Walking a nanobody across a transposase loop surface, one candidate at a time

The target was a transposase family protein from the bacterium Limosilactobacillus reuteri; the sequence used may be only one domain of it. Transposases are enzymes that move segments of DNA. Every structure and every verdict on binding below was calculated by a model, and none was measured in a laboratory.

Target sequence: MDNDTRTLLNLTDPHLNFPHHWLKYKTIKKVRLAQISCTLSYTPRACPNCGVINRGQILKYGFYQAKHKYGQFRAQPLMLLVKTQRFQCPDCHTTFNATSYLF

The binder was a nanobody, a single antibody domain that usually grips its target through three variable loops, CDR1, CDR2 and CDR3. Residues are numbered sequentially along each chain, not by an antibody scheme.

Starting nanobody: QVQLVESGGGLVQAGDSLRLSCAASGLTSSIKYMGWFRQAPGREREFVASIKRDGTTSYGTDSVKGRFAISRDNAKNTMYLQMNSLKPEDTAVYYCAATYISGYDDAKQYWGQGTQVTVSS

Co-folded model of the target and the binder:
């Protein structure tokens, strides 16, 4: 995704990464739906459940596929398909997902 | 700036109880987490328990869960750790910590000076 398109769609979170083929269209009940795929990942500063600062102990723990309605694109409904990084905190023994201020 | 002062440590026998206190002062309105860590000689500092402003608690290991209870008085900016059924392996310096977290990139942690807990058999 080029920077102009990213800015137009307000997809400005730098932790969103877009694959080469990030745009697809589907037709459901004669309505065309735009789908944008991306990955949301970063290194957490702390565990959001217990507040422990990450010193390298918080591990990546697979991905969660999230779907977000994201307005319209050229009069078509827009859906974000976000492959969301999961994490495991060894201090409090919980898991959590990456987050974005966009959703 | 946040200052943290621990109290309530001491020397006790195995099976005894202690209550630790941590008073917070300064710019405390942004502090989301308060918690306890402990460090025994020659070991890394380990997480014991934390509590959010809304009262949600977390505990570090199953051995402390059920024996220790963390609580918070938001009006006094004071956190407590009730320690029951103390064991010699609980012997450590206990540190109060307060954590500010804003988004994914902004986290800061403040520490007290620590209070010694010694549990003899």
């Amino acid at each position: 995704m080029d920077n102009d398109t990213r800015t137009l769609l307000n997809l400005t979170d730098p932790h969103l990464n877009f694959p080469h083929h990030w745009l697809k269209y589907k037709t459901i009940k004669k309505v065309r739906l735009a789908q944008i795929s991306c990955t949301l990942s970063y290194t957490p500063r702390a565990c959001p459940n217990c507040g422990v600062i990450n010193r390298g102990q918080i591990l990546k723990y697979g991905f969660y596929q999230a779907k977000h309605k994201y307005g319209q694109f050229r009069a078509q409904p827009l859906m974000l398909l976000v492959k969301t990084q999961r994490f495991q905190c060894p201090d409090c023994h919980t898991t959590f997902n990456a987050t974005s201020y966009l959703f | 700036q946040v200052q943290l002062v621990e109290s309530g440590g001491g020397l006790v026998q195995a099976g005894d109880s202690l209550r630790l206190s941590c008073a917070a002062s300064g710019l405390t309105s942004s502090i989301k987490y308060m918690g306890w860590f402990r460090q025994a000689p020659g070991r890394e500092r380990e997480f014991v328990a934390s509590i959010k402003r809304d009262g949600t608690t977390s505990y570090g290991t199953d051995s402390v869960k059920g024996r220790f209870a963390i609580s918070r008085d938001n009006a006094k900016n004071t956190m407590y750790l009730q320690m029951n059924s103390l064991k010699p392996e609980d012997t450590a310096v206990y540190y109060c910590a307060a954590t500010y977290i804003s988004g994914y990139d902004d986290a800061k942690q403040y520490w007290g000076q620590g209070t010694q807990v010694t549990v003899s058999s």

The site was mostly loop. Its center was the target stretch from Tyr42 to Ile53, flanked by Asp13 and His15 on one side, Asp91 to His93 on another, and Thr99 and Ser100 near the end of the chain. It offered exposed backbone, a few greasy patches, and some charged or polar side chains.

In the starting model, the binder's Tyr33 (CDR1) packed against target Pro48, Cys50 and Gly51 and hydrogen-bonded to the backbone of Pro48. Ser50 and Ser58 (CDR2) bonded to the backbone of Cys50 and Asn49. In CDR3, Thr99 bonded to the backbone of Gly51, Ile101 packed on Ala46, and Tyr104 reached Asp13, His15 and Tyr42. The framework residues Phe37 and Phe47 covered Val52 and its neighbors. Each candidate below was built on the parent, meaning the best design so far.

The first candidate made two swaps, tyrosine 33 to phenylalanine in CDR1 and tyrosine 104 to glutamine in CDR3. Together they were predicted to be advantageous, and this design became the parent. Phe33 gave up the bond to Pro48 but packed on Pro48, Asn49, Cys50 and Gly51. Gln104 kept a bond to Asp13 and its packing on His15 and Tyr42, and added a bond to the backbone of the target's Thr99. Binder Asp105 also gained a bond to His15. Glutamine's polar side chain probably suited this polar corner, though the two swaps were not separated.

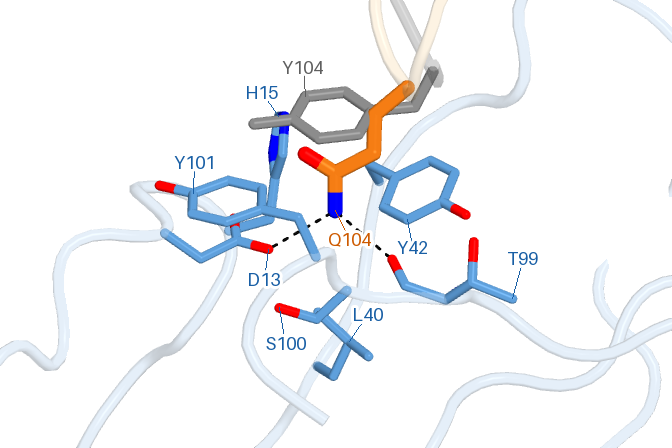
Tyrosine 104 to glutamine on the binder, old side chain gray and new one orange, with target residues including Asp13, His15, Tyr42 and Thr99 in blue. In every panel, a dashed line is a polar contact in that particular model; only those that persist from model to model count as bonds in the text.

The next candidate paired lysine 52 to histidine in CDR2 with aspartate 105 to threonine in CDR3. It underperformed the parent in silico by a wide margin. Lys52 had packed on Asn49, while Asp105 had bonded to His15 through its side chain and to Arg45 through its backbone. The model found no reliable placement for the new pair, so the contacts cannot say which swap was at fault.

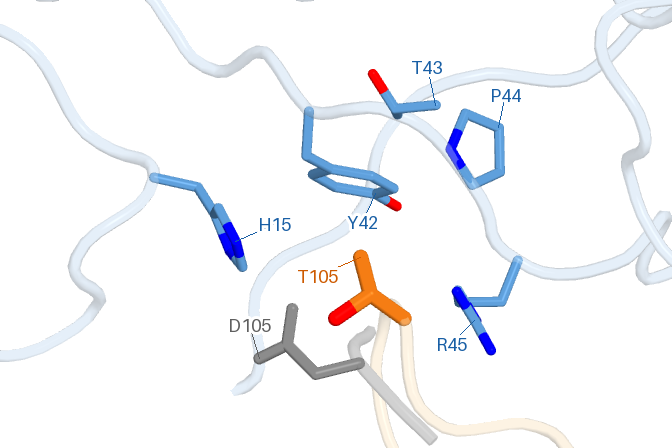
Aspartate 105 to threonine on the binder, near target His15, Tyr42 and Arg45.

Four swaps came next: phenylalanine 33 to asparagine, lysine 52 to threonine, glutamine 104 to tyrosine, and glutamine 109 to tryptophan. The set was predicted to be strongly damaging. Phe33 had covered the Pro48 to Gly51 stretch, and Gln109 (CDR3) had packed on Ile53; neither replacement settled into a trustworthy pose. One likely contributor is asparagine 33, which is smaller and more polar than the aromatic ring it replaced.

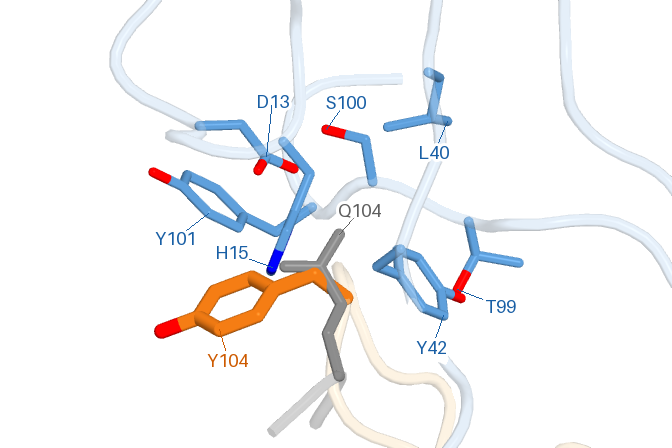
Glutamine 104 to tyrosine on the binder, near target Asp13, His15, Tyr42 and Thr99.

Another candidate changed serine 50 to arginine in CDR2 and aspartate 105 to glutamate in CDR3. It fell far behind the parent in silico. Ser50 had been a small residue bonded to the backbone of Cys50, and no dependable pose emerged once it was replaced. Arginine's size and charge may have been hard to fit there, but glutamate 105 changed at the same time.

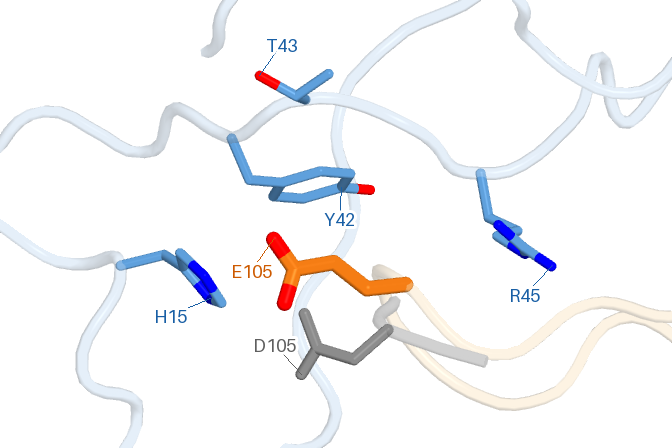
Aspartate 105 to glutamate on the binder, near target His15, Tyr42, Thr43 and Arg45.

The following candidate carried serine 58 to phenylalanine in CDR2, plus threonine 99 to aspartate, isoleucine 101 to phenylalanine and alanine 107 to tyrosine in CDR3. This combination was predicted to be severely damaging. In the parent, Ser58 bonded to the backbone of Asn49, Thr99 to that of Gly51, Ile101 packed on Ala46, and Ala107 packed on Arg45. All four contacts became uncertain. Three of the swaps added bulk, which may have crowded a close-fitting surface.

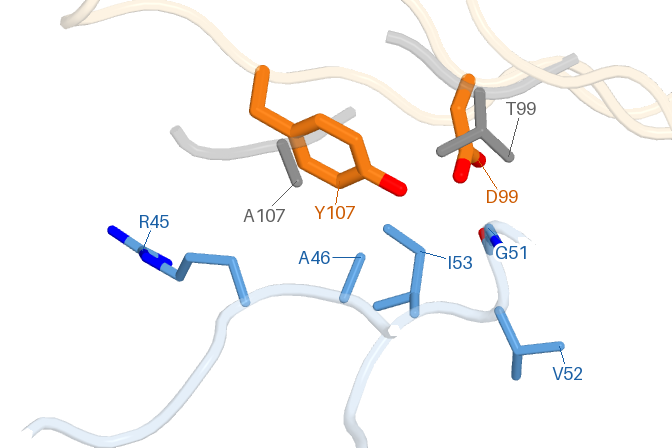
Alanine 107 to tyrosine and threonine 99 to aspartate on the binder, laid onto the parent's pose, near target Arg45, Gly51 and Ile53.

Two CDR3 swaps followed, glycine 103 to serine and aspartate 105 to threonine. They were tolerated: the candidate scored about level with the parent, which stayed in place. Position 103 had no steady target contact before or after. Thr105 lost the bonds to His15 and Arg45 but packed on Tyr42. The inference is that neither of those bonds was essential to the prediction.

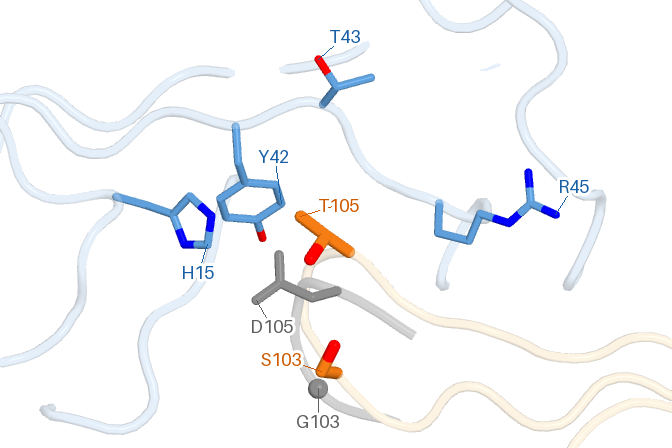
Aspartate 105 to threonine and glycine 103 to serine on the binder, near target His15, Tyr42 and Arg45.

The neighboring CDR3 pair was then changed, glutamine 104 to phenylalanine and aspartate 105 to lysine. In silico, the result was much worse than the parent. Gln104 had bonded to Asp13 and to the backbone of target Thr99, and phenylalanine's side chain cannot form such hydrogen bonds. Lysine also put a positive charge near Arg45. Either could have contributed, and the model offered no firm pose to decide between them.

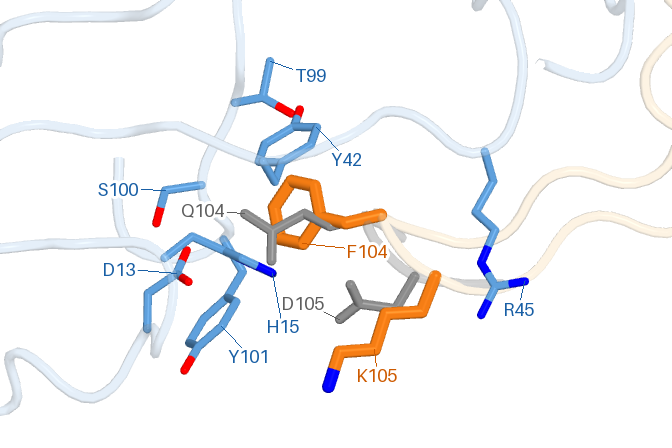
Glutamine 104 to phenylalanine and aspartate 105 to lysine on the binder, near target Asp13, His15, Tyr42 and Arg45.

Next came phenylalanine 33 to glutamate in CDR1 with tyrosine 59 to glycine in CDR2. The pair was predicted to be heavily damaging. Phe33 had packed along Pro48 to Gly51, whereas Tyr59 had only light contact with Asp91 and Cys92. No confident arrangement replaced them. A charged side chain is a poor stand-in for a buried aromatic one, which probably counted against glutamate, although the loss of Tyr59 could also have mattered.

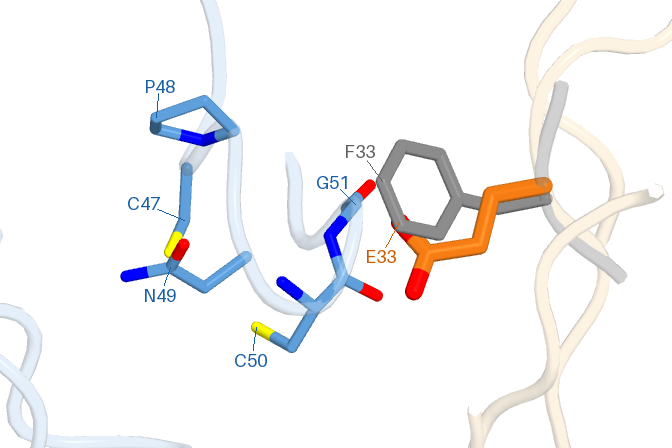
Phenylalanine 33 to glutamate on the binder, laid onto the parent's pose, near target Pro48, Asn49, Cys50 and Gly51.

A further candidate joined phenylalanine 33 to tyrosine, serine 58 to lysine, tyrosine 59 to phenylalanine and isoleucine 101 to asparagine. It underperformed by a large margin. Tyrosine 33 was the starting residue, so it was not foreign to this site. Lysine 58 replaced a small serine, and asparagine 101 replaced the greasy side chain that had packed on Ala46. Polarity at 101 may have hurt, but with the pose unresolved the blame stayed shared.

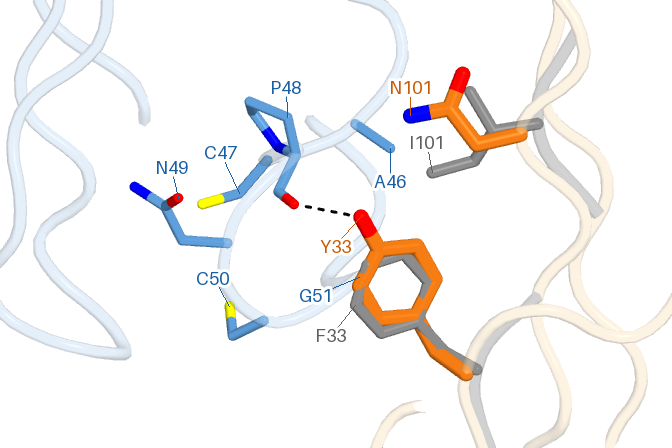
Phenylalanine 33 to tyrosine and isoleucine 101 to asparagine on the binder, near target Ala46, Pro48, Cys50 and Gly51.

The next set was phenylalanine 33 to tryptophan, serine 50 to histidine, aspartate 105 to arginine and glutamine 109 to glutamate. It was predicted to be highly damaging. Here the model showed a different pose. Trp33 packed on Ala46 and Gly51 and bonded to the backbone of Cys47, His50 packed on Gly51, Arg105 bonded to Thr94, Thr95 and Asn97, and Glu109 formed a salt bridge with Arg45. These new contacts evidently did not make up for the old arrangement, and larger side chains at 33 and 50 may have helped to displace it.

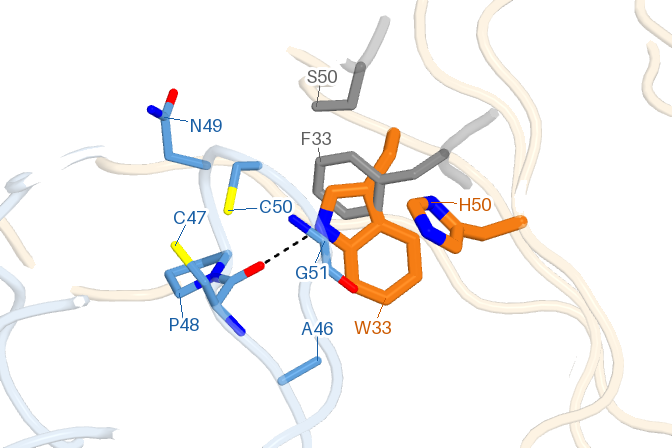
Phenylalanine 33 to tryptophan and serine 50 to histidine on the binder, near target Ala46, Cys47, Pro48 and Gly51.

Phenylalanine 33 to serine and serine 58 to leucine made up the candidate after that. Its predicted performance dropped far below the parent's. Ser33 made only slight contact with Cys50 and Gly51. Leu58 packed on Asn49, Cys50, Cys92 and Thr94, but the bond from Ser58 to the Asn49 backbone was gone, as was Gly60's backbone bond to His93. The small serine at 33 probably left too little packing, though leucine 58 was not tested alone.

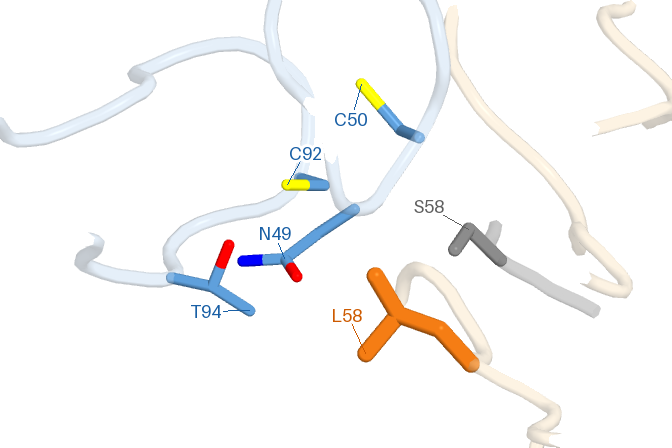
Serine 58 to leucine on the binder, near target Asn49, Cys50, Cys92 and Thr94.

Four more swaps were then combined: phenylalanine 33 to isoleucine, isoleucine 101 to arginine, aspartate 105 to leucine and glutamine 109 to isoleucine. Together they were predicted to be very damaging. Isoleucine 33 stayed greasy but lost the aromatic ring, while arginine 101 put a charge where isoleucine had packed on Ala46. That charge is a plausible problem, yet no settled pose was available to confirm it.

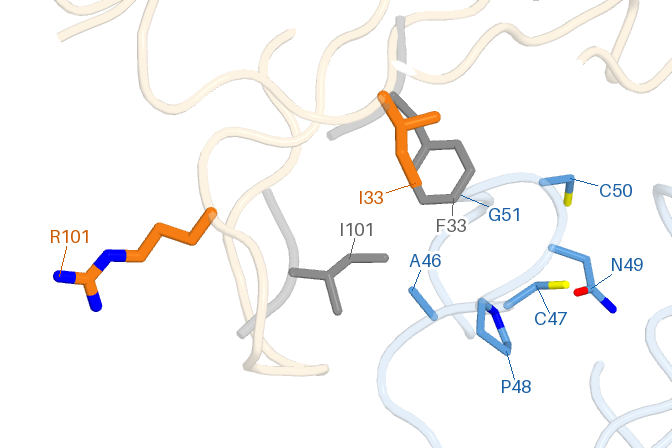
Phenylalanine 33 to isoleucine and isoleucine 101 to arginine on the binder, laid onto the parent's pose, near target Ala46, Pro48, Cys50 and Gly51.

Another candidate held serine 50 to arginine, tyrosine 59 to phenylalanine, isoleucine 101 to asparagine and aspartate 106 to glutamate. It was far inferior to the parent in silico. Ser50's bond to the Cys50 backbone and Ile101's packing on Ala46 were no longer reliably modeled, while Tyr59 and Asp106 had made only light contacts to begin with. The bulk and charge of arginine 50 may again have been a burden, as part of a mixed set.

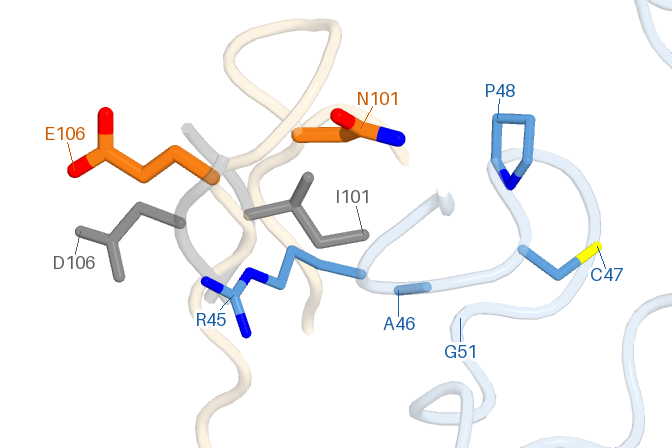
Isoleucine 101 to asparagine and aspartate 106 to glutamate on the binder, near target Arg45, Ala46 and Gly51.

Lysine 52 to threonine in CDR2 and threonine 99 to phenylalanine in CDR3 were tried together. This pair was predicted to be greatly damaging. Binder Thr99 had packed on Gly51 and bonded to its backbone; phenylalanine is much larger and has no polar group to make that bond. This is a reasonable suspect, but threonine 52 also replaced a lysine that had packed on Asn49, and the pose was unclear.

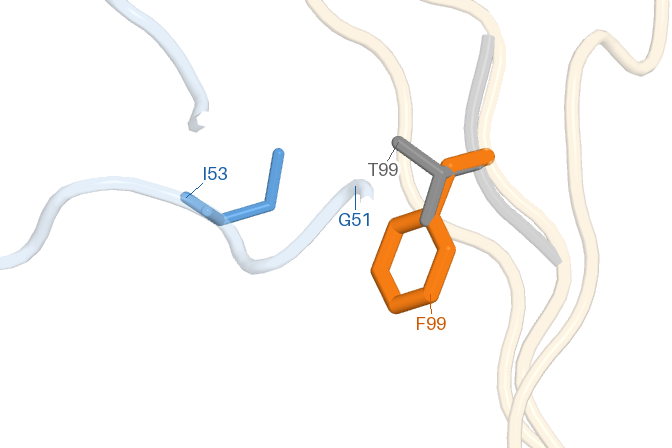
Threonine 99 to phenylalanine on the binder, laid onto the parent's pose, near target Gly51 and Ile53.

The next candidate combined methionine 34 to leucine in CDR1 with serine 102 to arginine, aspartate 105 to threonine and lysine 108 to glutamate in CDR3. It outperformed the parent in silico, so all four swaps were carried forward. Thr105 kept the backbone bond to Arg45 but not the side-chain bond to His15, which Gln104 now made instead. Gln109 gained a bond to the backbone of Gly51. Leu34 and Arg102 had no steady target contact, and Glu108 only grazed Ile53, so the contacts explain the gain only in part.

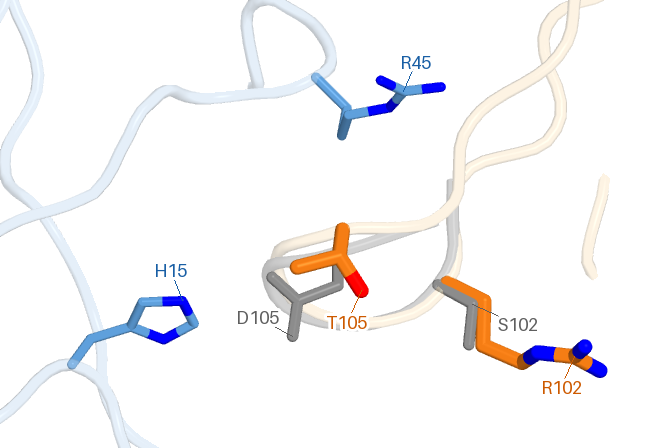
Aspartate 105 to threonine and serine 102 to arginine on the binder, near target His15 and Arg45.

On this new parent, phenylalanine 33 became tyrosine, tyrosine 59 phenylalanine, threonine 105 valine and glutamate 108 threonine. The set was predicted to be strongly damaging. Tyr33 recovered its bond to the Pro48 backbone but no longer packed on Asn49. Val105 made only slight contact with Arg45, and Gln109 lost its bond to Gly51. These changes point in the right direction but look too small to account for the size of the drop.

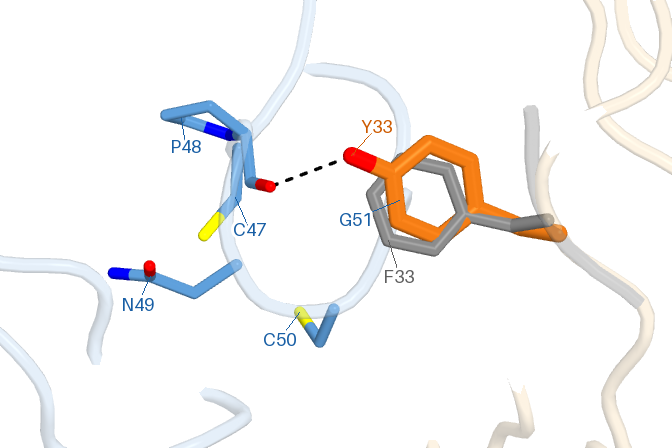
Phenylalanine 33 to tyrosine on the binder, near target Cys47, Pro48, Asn49, Cys50 and Gly51.

Lysine 52 to histidine in CDR2 and tyrosine 100 to isoleucine in CDR3 formed the next candidate. It was predicted to be advantageous over the parent, and both swaps were kept. Lys52 had bonded to the backbone of Pro48, and His52 made no steady contact. Position 100 touched nothing steadily before or after. Thr105 gained packing on Tyr42, while Gln109 lost its bond to Gly51. The contacts do not explain the gain. Histidine 52 had also appeared in an earlier, poorly scoring pair with threonine 105, yet here the two coexisted, so its effect seems to depend on its surroundings.

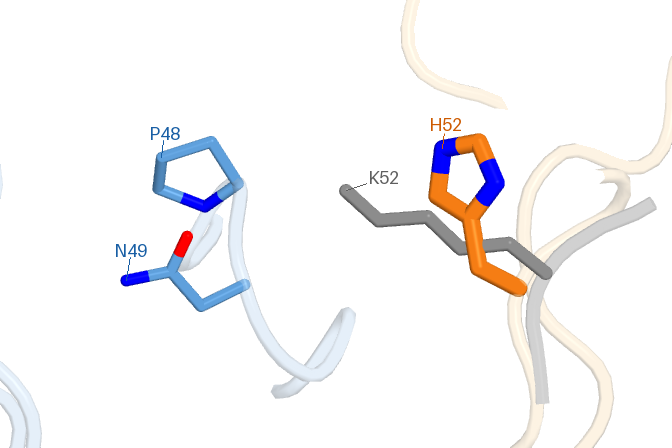
Lysine 52 to histidine on the binder, near target Pro48 and Asn49.

No further candidates were made, so this last one was the overall best, predicted to be far better than the starting nanobody and with a confidently modeled interface. It differed from the start at eight positions: Phe33, Leu34, His52, Ile100, Arg102, Gln104, Thr105 and Glu108.

Final nanobody: QVQLVESGGGLVQAGDSLRLSCAASGLTSSIKFLGWFRQAPGREREFVASIHRDGTTSYGTDSVKGRFAISRDNAKNTMYLQMNSLKPEDTAVYYCAATIIRGQTDAEQYWGQGTQVTVSS

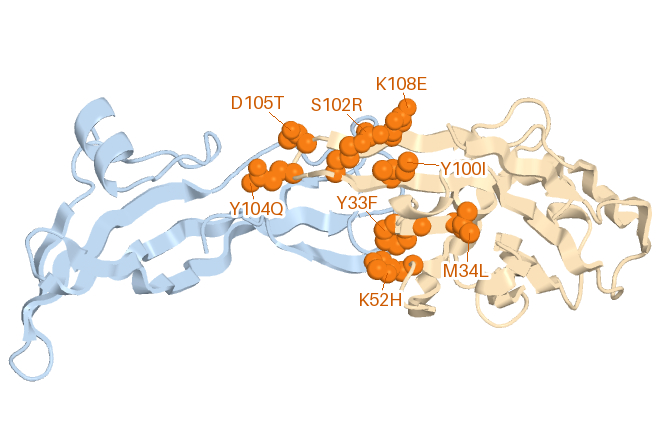
The whole final complex, with the target in pale blue, the binder in pale orange and the side chains that differ from the start as orange spheres.

What did this target want from a binder? The predictions favored an aromatic, uncharged side chain at 33, lying over Pro48 to Gly51. Phenylalanine was the best found; asparagine, glutamate, serine, isoleucine, tryptophan and a return to tyrosine all appeared in losing sets, though never alone. They favored small, polar residues at 50, 58 and 99, where serine, serine and threonine bonded to the target's backbone. Every larger or charged replacement there came in a losing set.

At 101, the greasy isoleucine packing on Ala46 was never improved upon, and asparagine, arginine and phenylalanine all fell in losing company. At 104, polar glutamine suited Asp13, His15 and the backbone of Thr99, while tyrosine and phenylalanine did not displace it. Position 105 accepted aspartate or threonine, but glutamate, lysine, arginine, leucine and valine appeared only in failures. Alanine 107 and glutamine 109 were also best left alone on this evidence, and the framework contacts from Phe37, Phe47 and Gly60 were never tested by direct swaps.

The predictions therefore favor keeping the snug, backbone-reading core and avoiding bulk or charge within it. They leave more freedom at positions with little direct contact, such as 34, 100, 102 and 103. Because nearly every lesson comes from swaps made together, each is best treated as a lead for single-swap tests.